# Side-chain changes in a minibinder against a bacterial response regulatory domain

The surface covered by this binder belongs to a bacterial response regulatory domain-containing protein. It combines a helical stretch, bearing acidic side chains and several isoleucines, with loop residues that include proline, phenylalanine and methionine.

Target sequence: MNHKAVPLKRIMCVEDDEDIRQILEIALQHIGQFEILLCENGERALQQVNNFQPDLIMLDVMMPVMDGPSTLTALREIPGGKEIPVIFMTAKVQPSEIKHYLSLGALDVIAKPFDPMTLPQQIETIWGKALRQD

Starting minibinder, 83 residues: SLRRIFRRAARYLLPPEVRKLFLEKAEEAVQLAKNPKNEQAAIAVARDLKEIVRKYGFFSEDVVEKMEELMVERVKREAAANA

Structure prediction before any mutation:
């Protein structure tokens, strides 16, 4: 009876901080039971996106060398990466900054620190809204 | 550093009212891990930290066990770096 067209299964997470990557592993793989790929930087994400074929990319905003917005720009230039929805993760949650990240084409912005218990549901809610495209 | 790791764990895994309790205990592990001879004592403190997470974090036992595994790994890494 469920008419959802595309289940969320594979999530790529791009985060340079090893501690936060481990927390993402707990939240998304162990609690949310998603298949995940953890990338330590944007370059690794670009190298892996076609092999992993994520349904969704979670992208930290503040990273050295290649930040989140720059990584998104580069993903948009790859045919396999252009259509993949992105959610930014950021400690900077001022309304103007959130508006800016949404203007770059992200589905949504998630504040850090996030709650590992509720992050999977938060992501599913964002995903469900994107599928409706209302 | 190990202290930074525990600060992150408290912020992400625990409600605000419990974080001070966790971090005060975590400082014991940080101090013990500065001397590799105290590795096992530091690991014992990390297991006590897991019990705080278990009591206040609302995680399943499988998740709590994974969190303990990760904390113990980071204690061992810190002790090895100080060898």
């Amino acid at each position: 009876m469920n008419h959802k067209a595309v289940p969320l299964k594979r999530i790529m997470c791009v985060e340079d901080d090893e501690d936060i990557r481990q927390i993402l592993e707990i939240a998304l793989q162990h609690i949310g039971q998603f298949e995940i790929l953890l990338c330590e930087n944007g370059e690794r994400a670009l190298q892996q996106v076609n092999n992993f074929q994520p349904d969704l990319i979670m992208l930290d905003v503040m990273m050295p060398v290649m930040d989140g917005p720059s990584t998104l720009t580069a993903l948009r230039e790859i045919p396999g990466g252009k259509e993949i929805p992105v959610i930014f993760m950021t400690a900077k949650v001022q309304p103007s900054e959130i508006k800016h990240y949404l203007s770059l084409g992200a589905l949504d912005v998630i504040a850090k620190p996030f709650d590992p218990m509720t992050l999977p549901q938060q992501i599913e809610t964002i995903w469900g809204k994107a599928l409706r495209q209302d | 550093s190990l202290r930074r790791i525990f600060r992150r764990a408290a912020r992400y895994l625990l409600p605000p009212e419990v974080r001070k309790l966790f971090l005060e205990k975590a400082e014991e592990a940080v101090q013990l891990a500065k001397n590799p001879k105290n590795e096992q004592a530091a690991i014992a403190v990390a297991r006590d930290l897991k019990e705080i997470v278990r009591k206040y974090g609302f995680f399943s036992e499988d998740v709590v066990e994974k969190m303990e595994e990760l904390m113990v790994e980071r204690v061992k890494r810190e002790a090895a770096a100080n060898a």

The binder's first helix runs from target Asp17 and Asp19 to a hydrophobic patch formed by target Ile20, Ile23, Pro113 and Phe114. Its fourth helix follows the target from Glu18 to Ile31, and a binder loop reaches target Met117. All structures and binding outcomes here are computed predictions, not measurements. Each trial alters the working design, meaning the best binder so far.

## Trial 1: Tyr12 to Ile

Tyr12, in the binder's first helix, rests against target Ile23, Pro113 and Phe114. With Ile there, predicted binding falls far below that of the starting design. No reliable complex emerges, perhaps because a short, branched side chain cannot span the patch as an aromatic ring does.

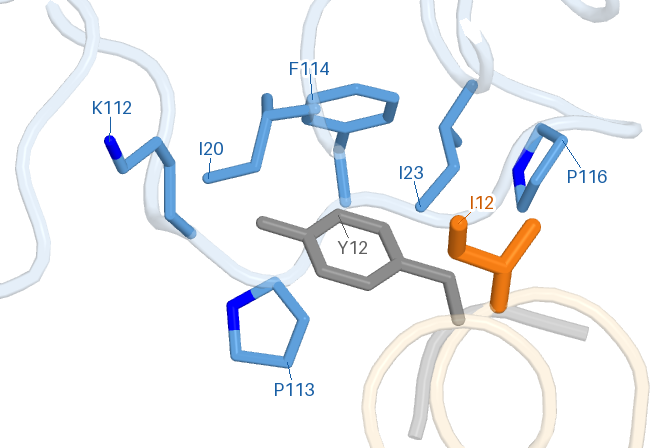
Tyr12 to Ile on the earlier design's pose, with the old side chain gray, the new one orange, and target residues including Ile23, Pro113 and Phe114 blue. The close-ups each come from a single predicted structure, whose polar contacts are dashed; the text follows the consensus of the predictions, so the two can differ.

## Trial 2: Arg8 to Thr and Lys66 to Ala

Binder Arg8 forms salt bridges with target Asp17 and Asp19 and touches Ile20, while binder Lys66 lies against target His30. Carrying both changes, the binder is predicted to be stronger, and it becomes the working design.

Thr8 touches target Asp19, and Ala66 still meets target His30. Shorter side chains may lose less freedom on binding, offsetting the lost salt bridges, but neither change can be credited alone.

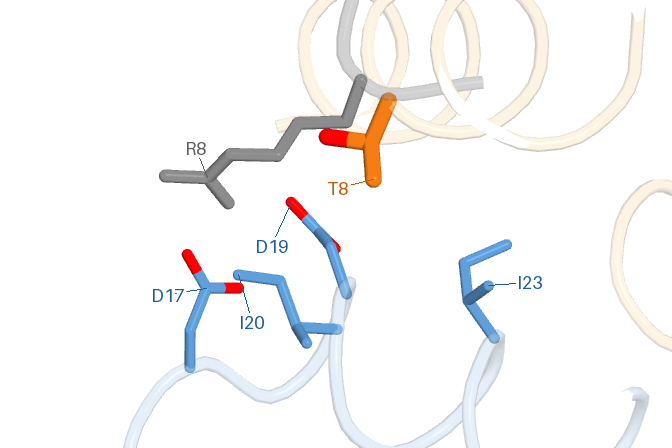
Arg8 to Thr, with target Asp17, Asp19, Ile20 and Ile23.

## Trial 3: Arg74 to Thr

Arg74, in the fourth helix, pairs with target Asp19 and hydrogen-bonds to Gln22. With Thr, modelled binding deteriorates sharply, and the binder's placement becomes uncertain. Threonine probably lacks both the charge and the reach to serve these partners.

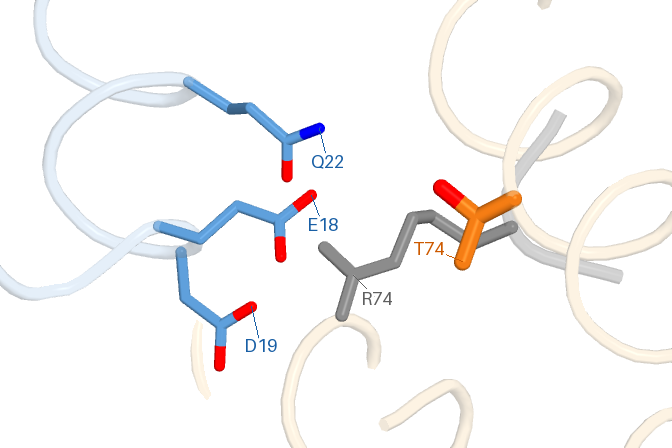
Arg74 to Thr, with target Glu18, Asp19 and Gln22.

## Trial 4: Leu70 to Thr and Arg77 to Asn

On the same helix, Leu70 leans on target Gln22, and Arg77 forms a salt bridge with target Glu18. Predicted affinity after these changes stands far below that of the working design, with no dependable binding geometry. Lost packing, lost charge or both could be responsible.

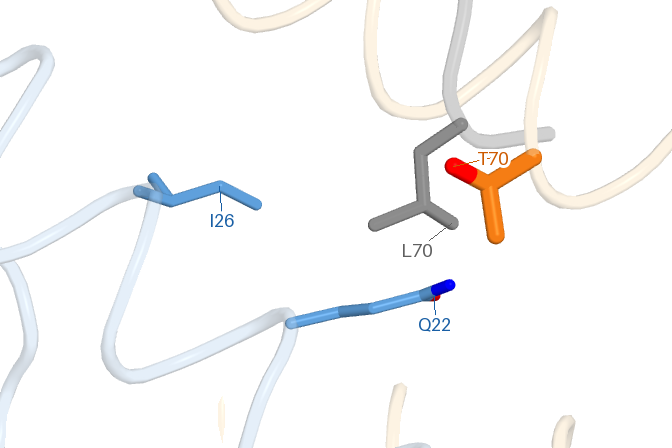
Leu70 to Thr, with target Gln22 and Ile26.

## Trial 5: Ile5 to Val and Val63 to Lys

Ile5, in the first helix, touches target Asp19, and Val63, in the fourth, sits against target His30 and Ile31. The double mutant is expected to bind much less avidly than the working design. Its contacts cannot be assigned with confidence. A charged lysine may suit target Ile31 poorly, though this trial cannot separate the two changes.

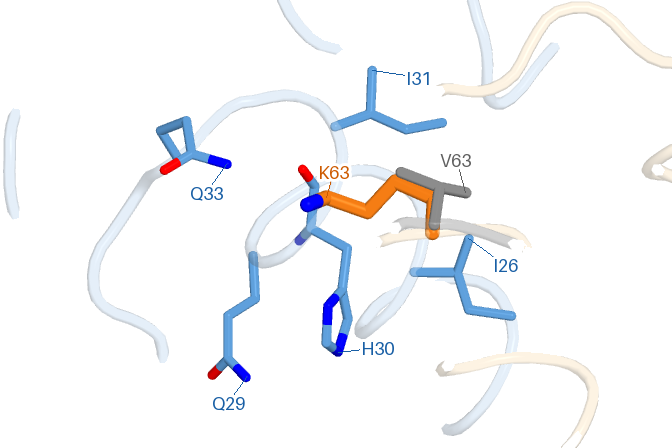
Val63 to Lys on the earlier design's pose, with target Ile26, His30 and Ile31.

## Trial 6: Phe59 to Arg and Arg77 to Asn

Phe59, in the binder loop, covers target Ile31 and Met117, while Arg77 pairs with target Glu18. The prediction is a large regression from the working design, without a trustworthy docking position. One change brings charge to a nonpolar patch and the other removes it from an ion pair, so either could be costly.

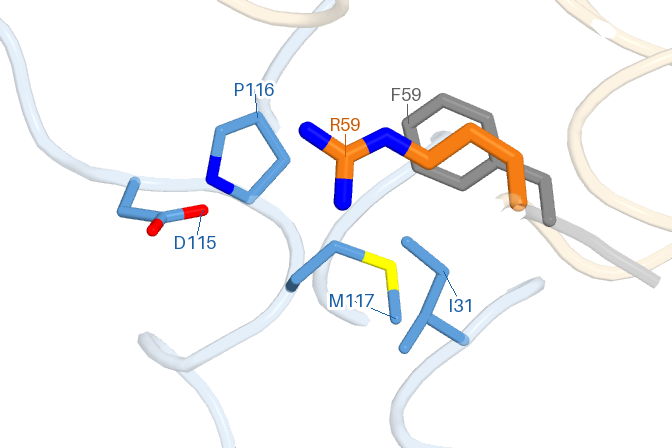
Phe59 to Arg on the earlier design's pose, with target Ile31 and Met117.

## Trial 7: Leu70 to Ala

Here Leu70, the binder residue lying against target Gln22, changes alone. Carrying Ala, the binder is predicted to be weaker than the working design. Ala70 only grazes the glutamine, suggesting that leucine's bulk fills useful space between the helices.

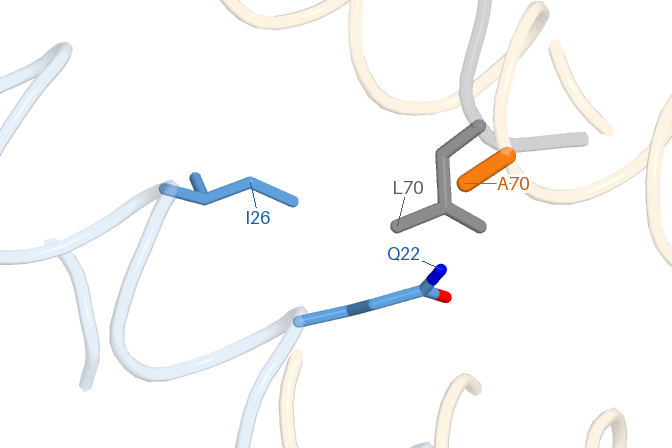
Leu70 to Ala, with target Gln22 and Ile26.

## Trial 8: Tyr12 to Met

In the working design, Tyr12 contacts target Ile20, Ile23, Pro113 and Phe114. With Met, computed binding deteriorates greatly, and no convincing complex forms. Flexible methionine, like branched isoleucine, is nonpolar, so hydrophobicity alone seems insufficient here.

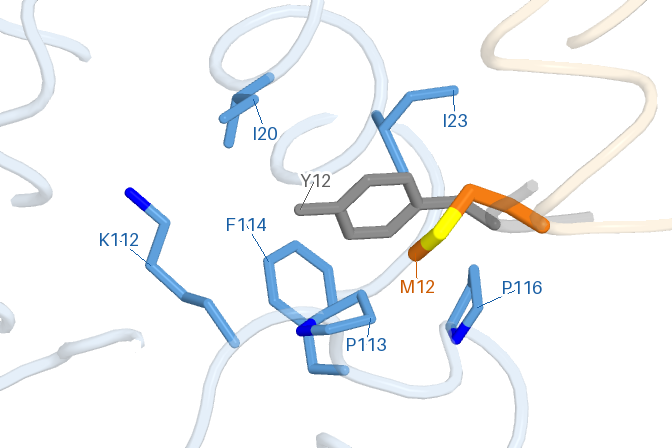
Tyr12 to Met, with target Ile20, Ile23, Pro113 and Phe114.

## Trial 9: Phe59 to Leu

The ring of binder Phe59 spans target Ile31 and Met117. Predicted affinity after the change to Leu stands about level with that of the working design, which keeps Phe. Leu59 retains only the contact with target Met117, so a smaller nonpolar group apparently suffices.

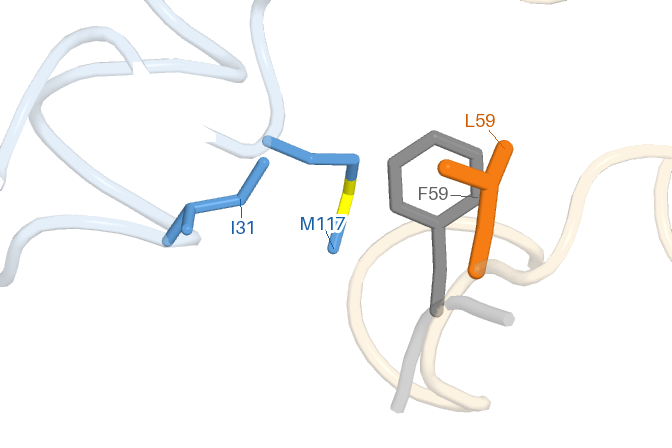
Phe59 to Leu, with target Ile31 and Met117.

## Trial 10: Ile5 to Val

Binder Ile5, against target Asp19, is shortened by one carbon. The Val mutant is expected to bind less avidly than the working design. Val5 still touches the aspartate, so the contacts offer no clear explanation. The loss is milder than in trial 5, implying that Val63 to Lys added to the damage there.

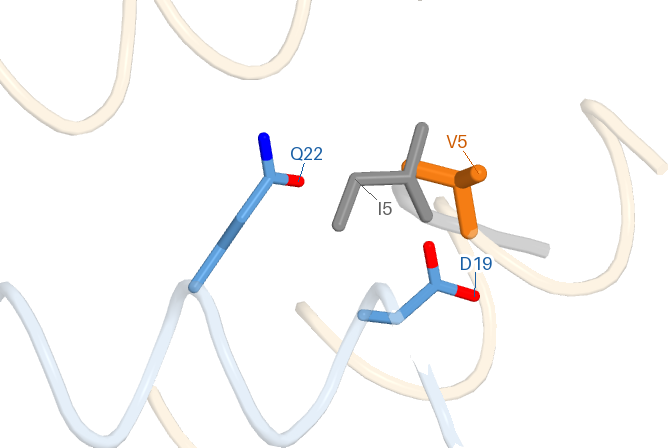
Ile5 to Val, with target Asp19 and Gln22.

## Trial 11: Leu70 to Ser

A small polar residue replaces binder Leu70 beside target Gln22. Predicted binding regresses from that of the working design. Ser70 still touches the glutamine, but binder Arg74 loses its hydrogen bond to it. Together with the alanine result, this suggests that leucine supplies packing that small residues cannot.

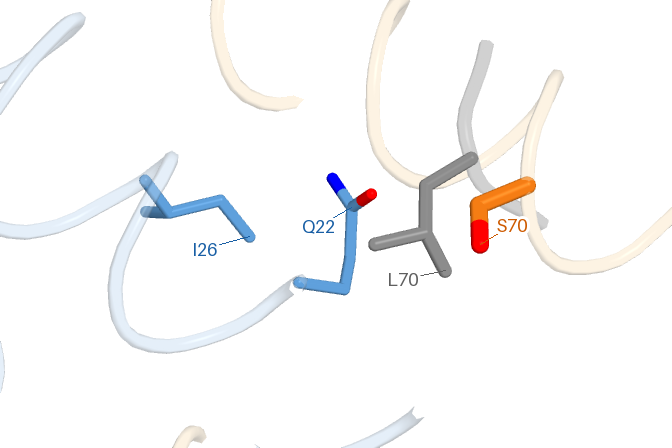
Leu70 to Ser, with target Gln22 and Ile26.

## Trial 12: Ala66 to Gly and Glu73 to Asn

In the fourth helix, Ala66 meets target His30, and Glu73 just brushes target Gln22. Carrying Gly and Asn, the binder is predicted to be much weaker than the working design and cannot be placed reliably. Both replacements favor helices less than the originals, so the pair may destabilize this segment.

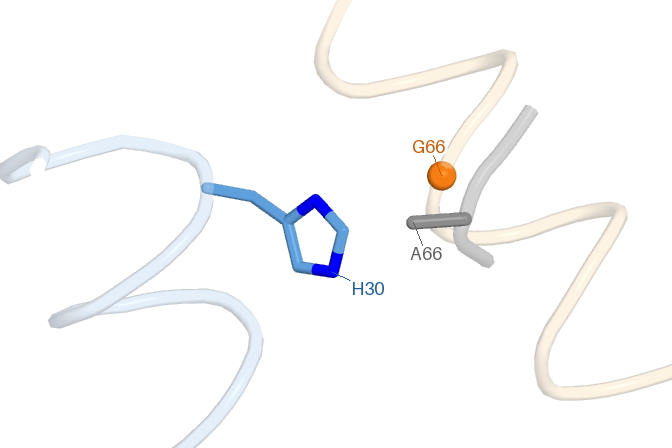
Ala66 to Gly, with target His30.

## Trial 13: Arg4 to Ser

Arg4, early in the first helix, forms a salt bridge with target Asp17 in the working design. With Ser, modelled binding improves greatly, and the change is carried forward. Ser4 hydrogen-bonds to target Asp19. A compact hydroxyl group may fit this acidic edge more easily than a long charged chain.

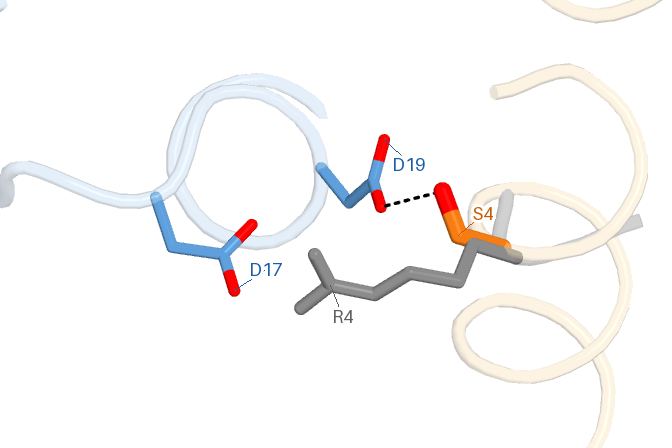
Arg4 to Ser, with target Asp17 and Asp19.

## Trial 14: Arg77 to Glu

This change reverses the charge of binder Arg77, the partner of target Glu18. Predicted affinity stands far below that of the working design. Glu77 lies close to the target's glutamate, so repulsion probably replaces attraction.

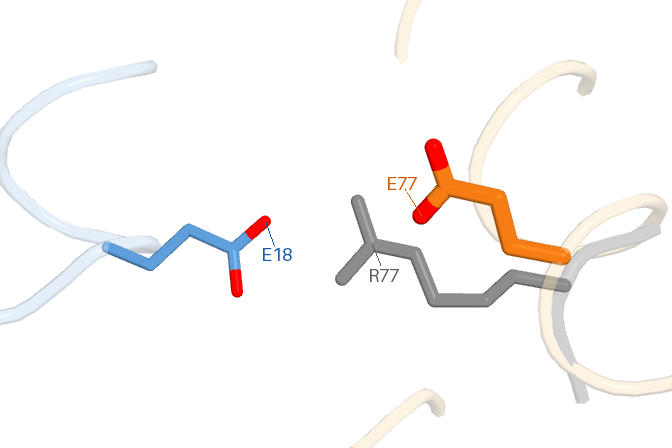
Arg77 to Glu, with target Glu18.

## Trial 15: Ser4 to His

Binder Ser4 makes a hydrogen bond to target Asp19. The His mutant is expected to bind far less avidly than the working design.

His4 nevertheless hydrogen-bonds to target Asp17 and Asp19 and presses against the latter, which also gains a backbone hydrogen bond with binder Ile5. Farther away, binder Leu13 loses contact with target Pro116, and binder Val63 with target His30. Accommodating the ring may shift the binder at the expense of distant packing.

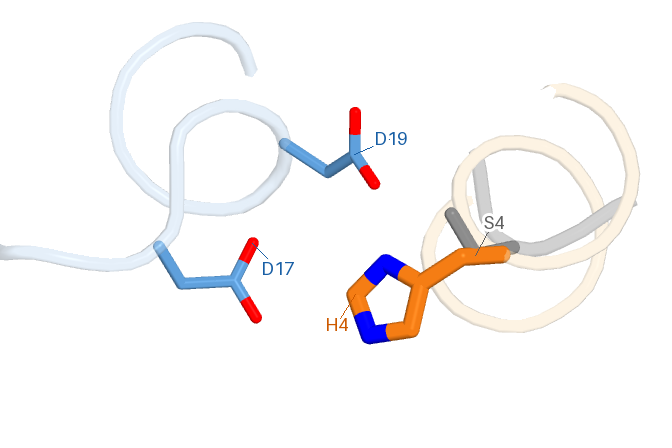
Ser4 to His, with target Asp17 and Asp19.

## Trial 16: Ser4 to Lys and Tyr12 to Leu

Binder Ser4 bonds to target Asp19, while Tyr12 covers the patch around target Ile23 and Pro113. Changing both gives a large predicted regression from the working design and leaves the binding arrangement unresolved. Earlier trials make both changes suspect, since one restores bulk at position 4 and the other removes the ring at 12.

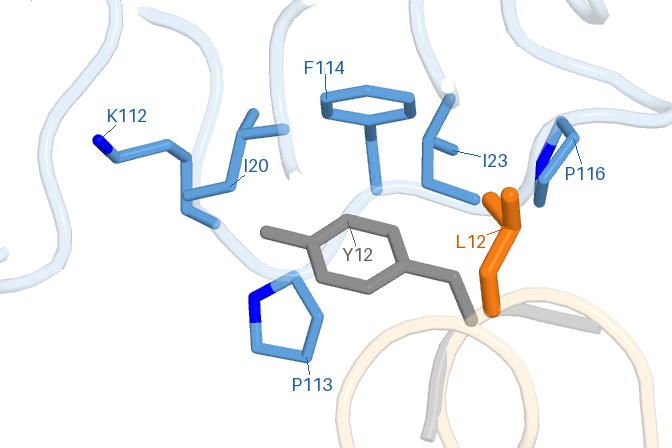
Tyr12 to Leu on the earlier design's pose, with target Ile20, Ile23, Pro113 and Phe114.

## Trial 17: Ile5 to Phe

Binder Ile5 lies against target Asp19. Carrying Phe, the binder is predicted to be stronger than the working design, and the change is kept. Phe5 maintains the contact and adds a backbone hydrogen bond to that aspartate, although binder Leu13 loses touch with target Pro116. Since the smaller valine fares worse than isoleucine, extra bulk may help seat this end of the helix.

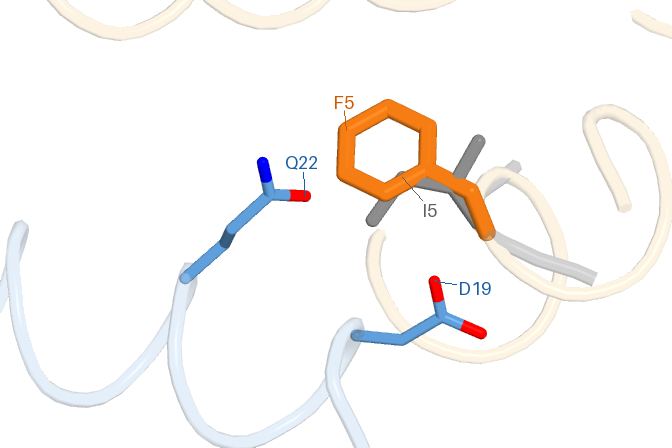
Ile5 to Phe, with target Asp19 and Gln22.

## The design with Ser4, Phe5, Thr8 and Ala66

The best design of the series combines Arg4 to Ser, Ile5 to Phe, Arg8 to Thr and Lys66 to Ala. Its predicted binding is far better than that of the start, and its interface is modelled with confidence.

Final sequence: SLRSFFRTAARYLLPPEVRKLFLEKAEEAVQLAKNPKNEQAAIAVARDLKEIVRKYGFFSEDVVEAMEELMVERVKREAAANA

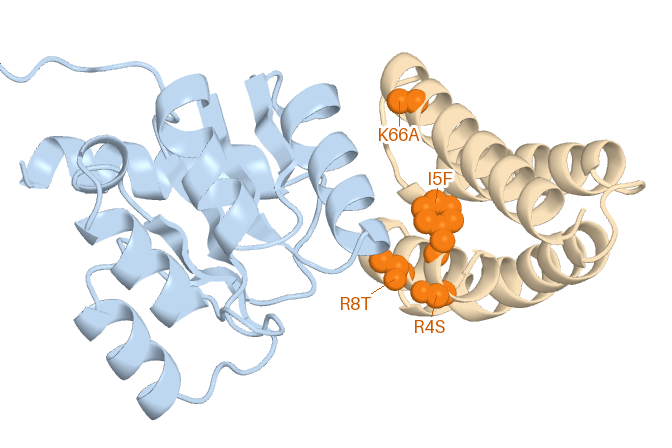
The final complex, with the target pale blue, the binder pale orange, and side chains that differ from the start as orange spheres.

## What the target wants from a binder

Near target Asp19, the predictions favor a small hydrogen-bonding serine at binder position 4 over Arg or His, and a large nonpolar residue at 5. Thr8 and Ala66 are favored as a pair. An acidic surface therefore does not call for positive charge everywhere, although arginine is favored at binder positions 74 and 77, facing target Asp19 and Glu18.

For packing, the predictions favor Tyr12 over the target's hydrophobic patch, Leu70 against target Gln22, and Phe or Leu at 59 beside target Met117. Nonpolar Val63 also appears preferable to Lys. They disfavor aliphatic replacements or Met at 12, small residues at 70, Thr at 74 and negative charge at 77, and, less certainly, changes that loosen the fourth helix.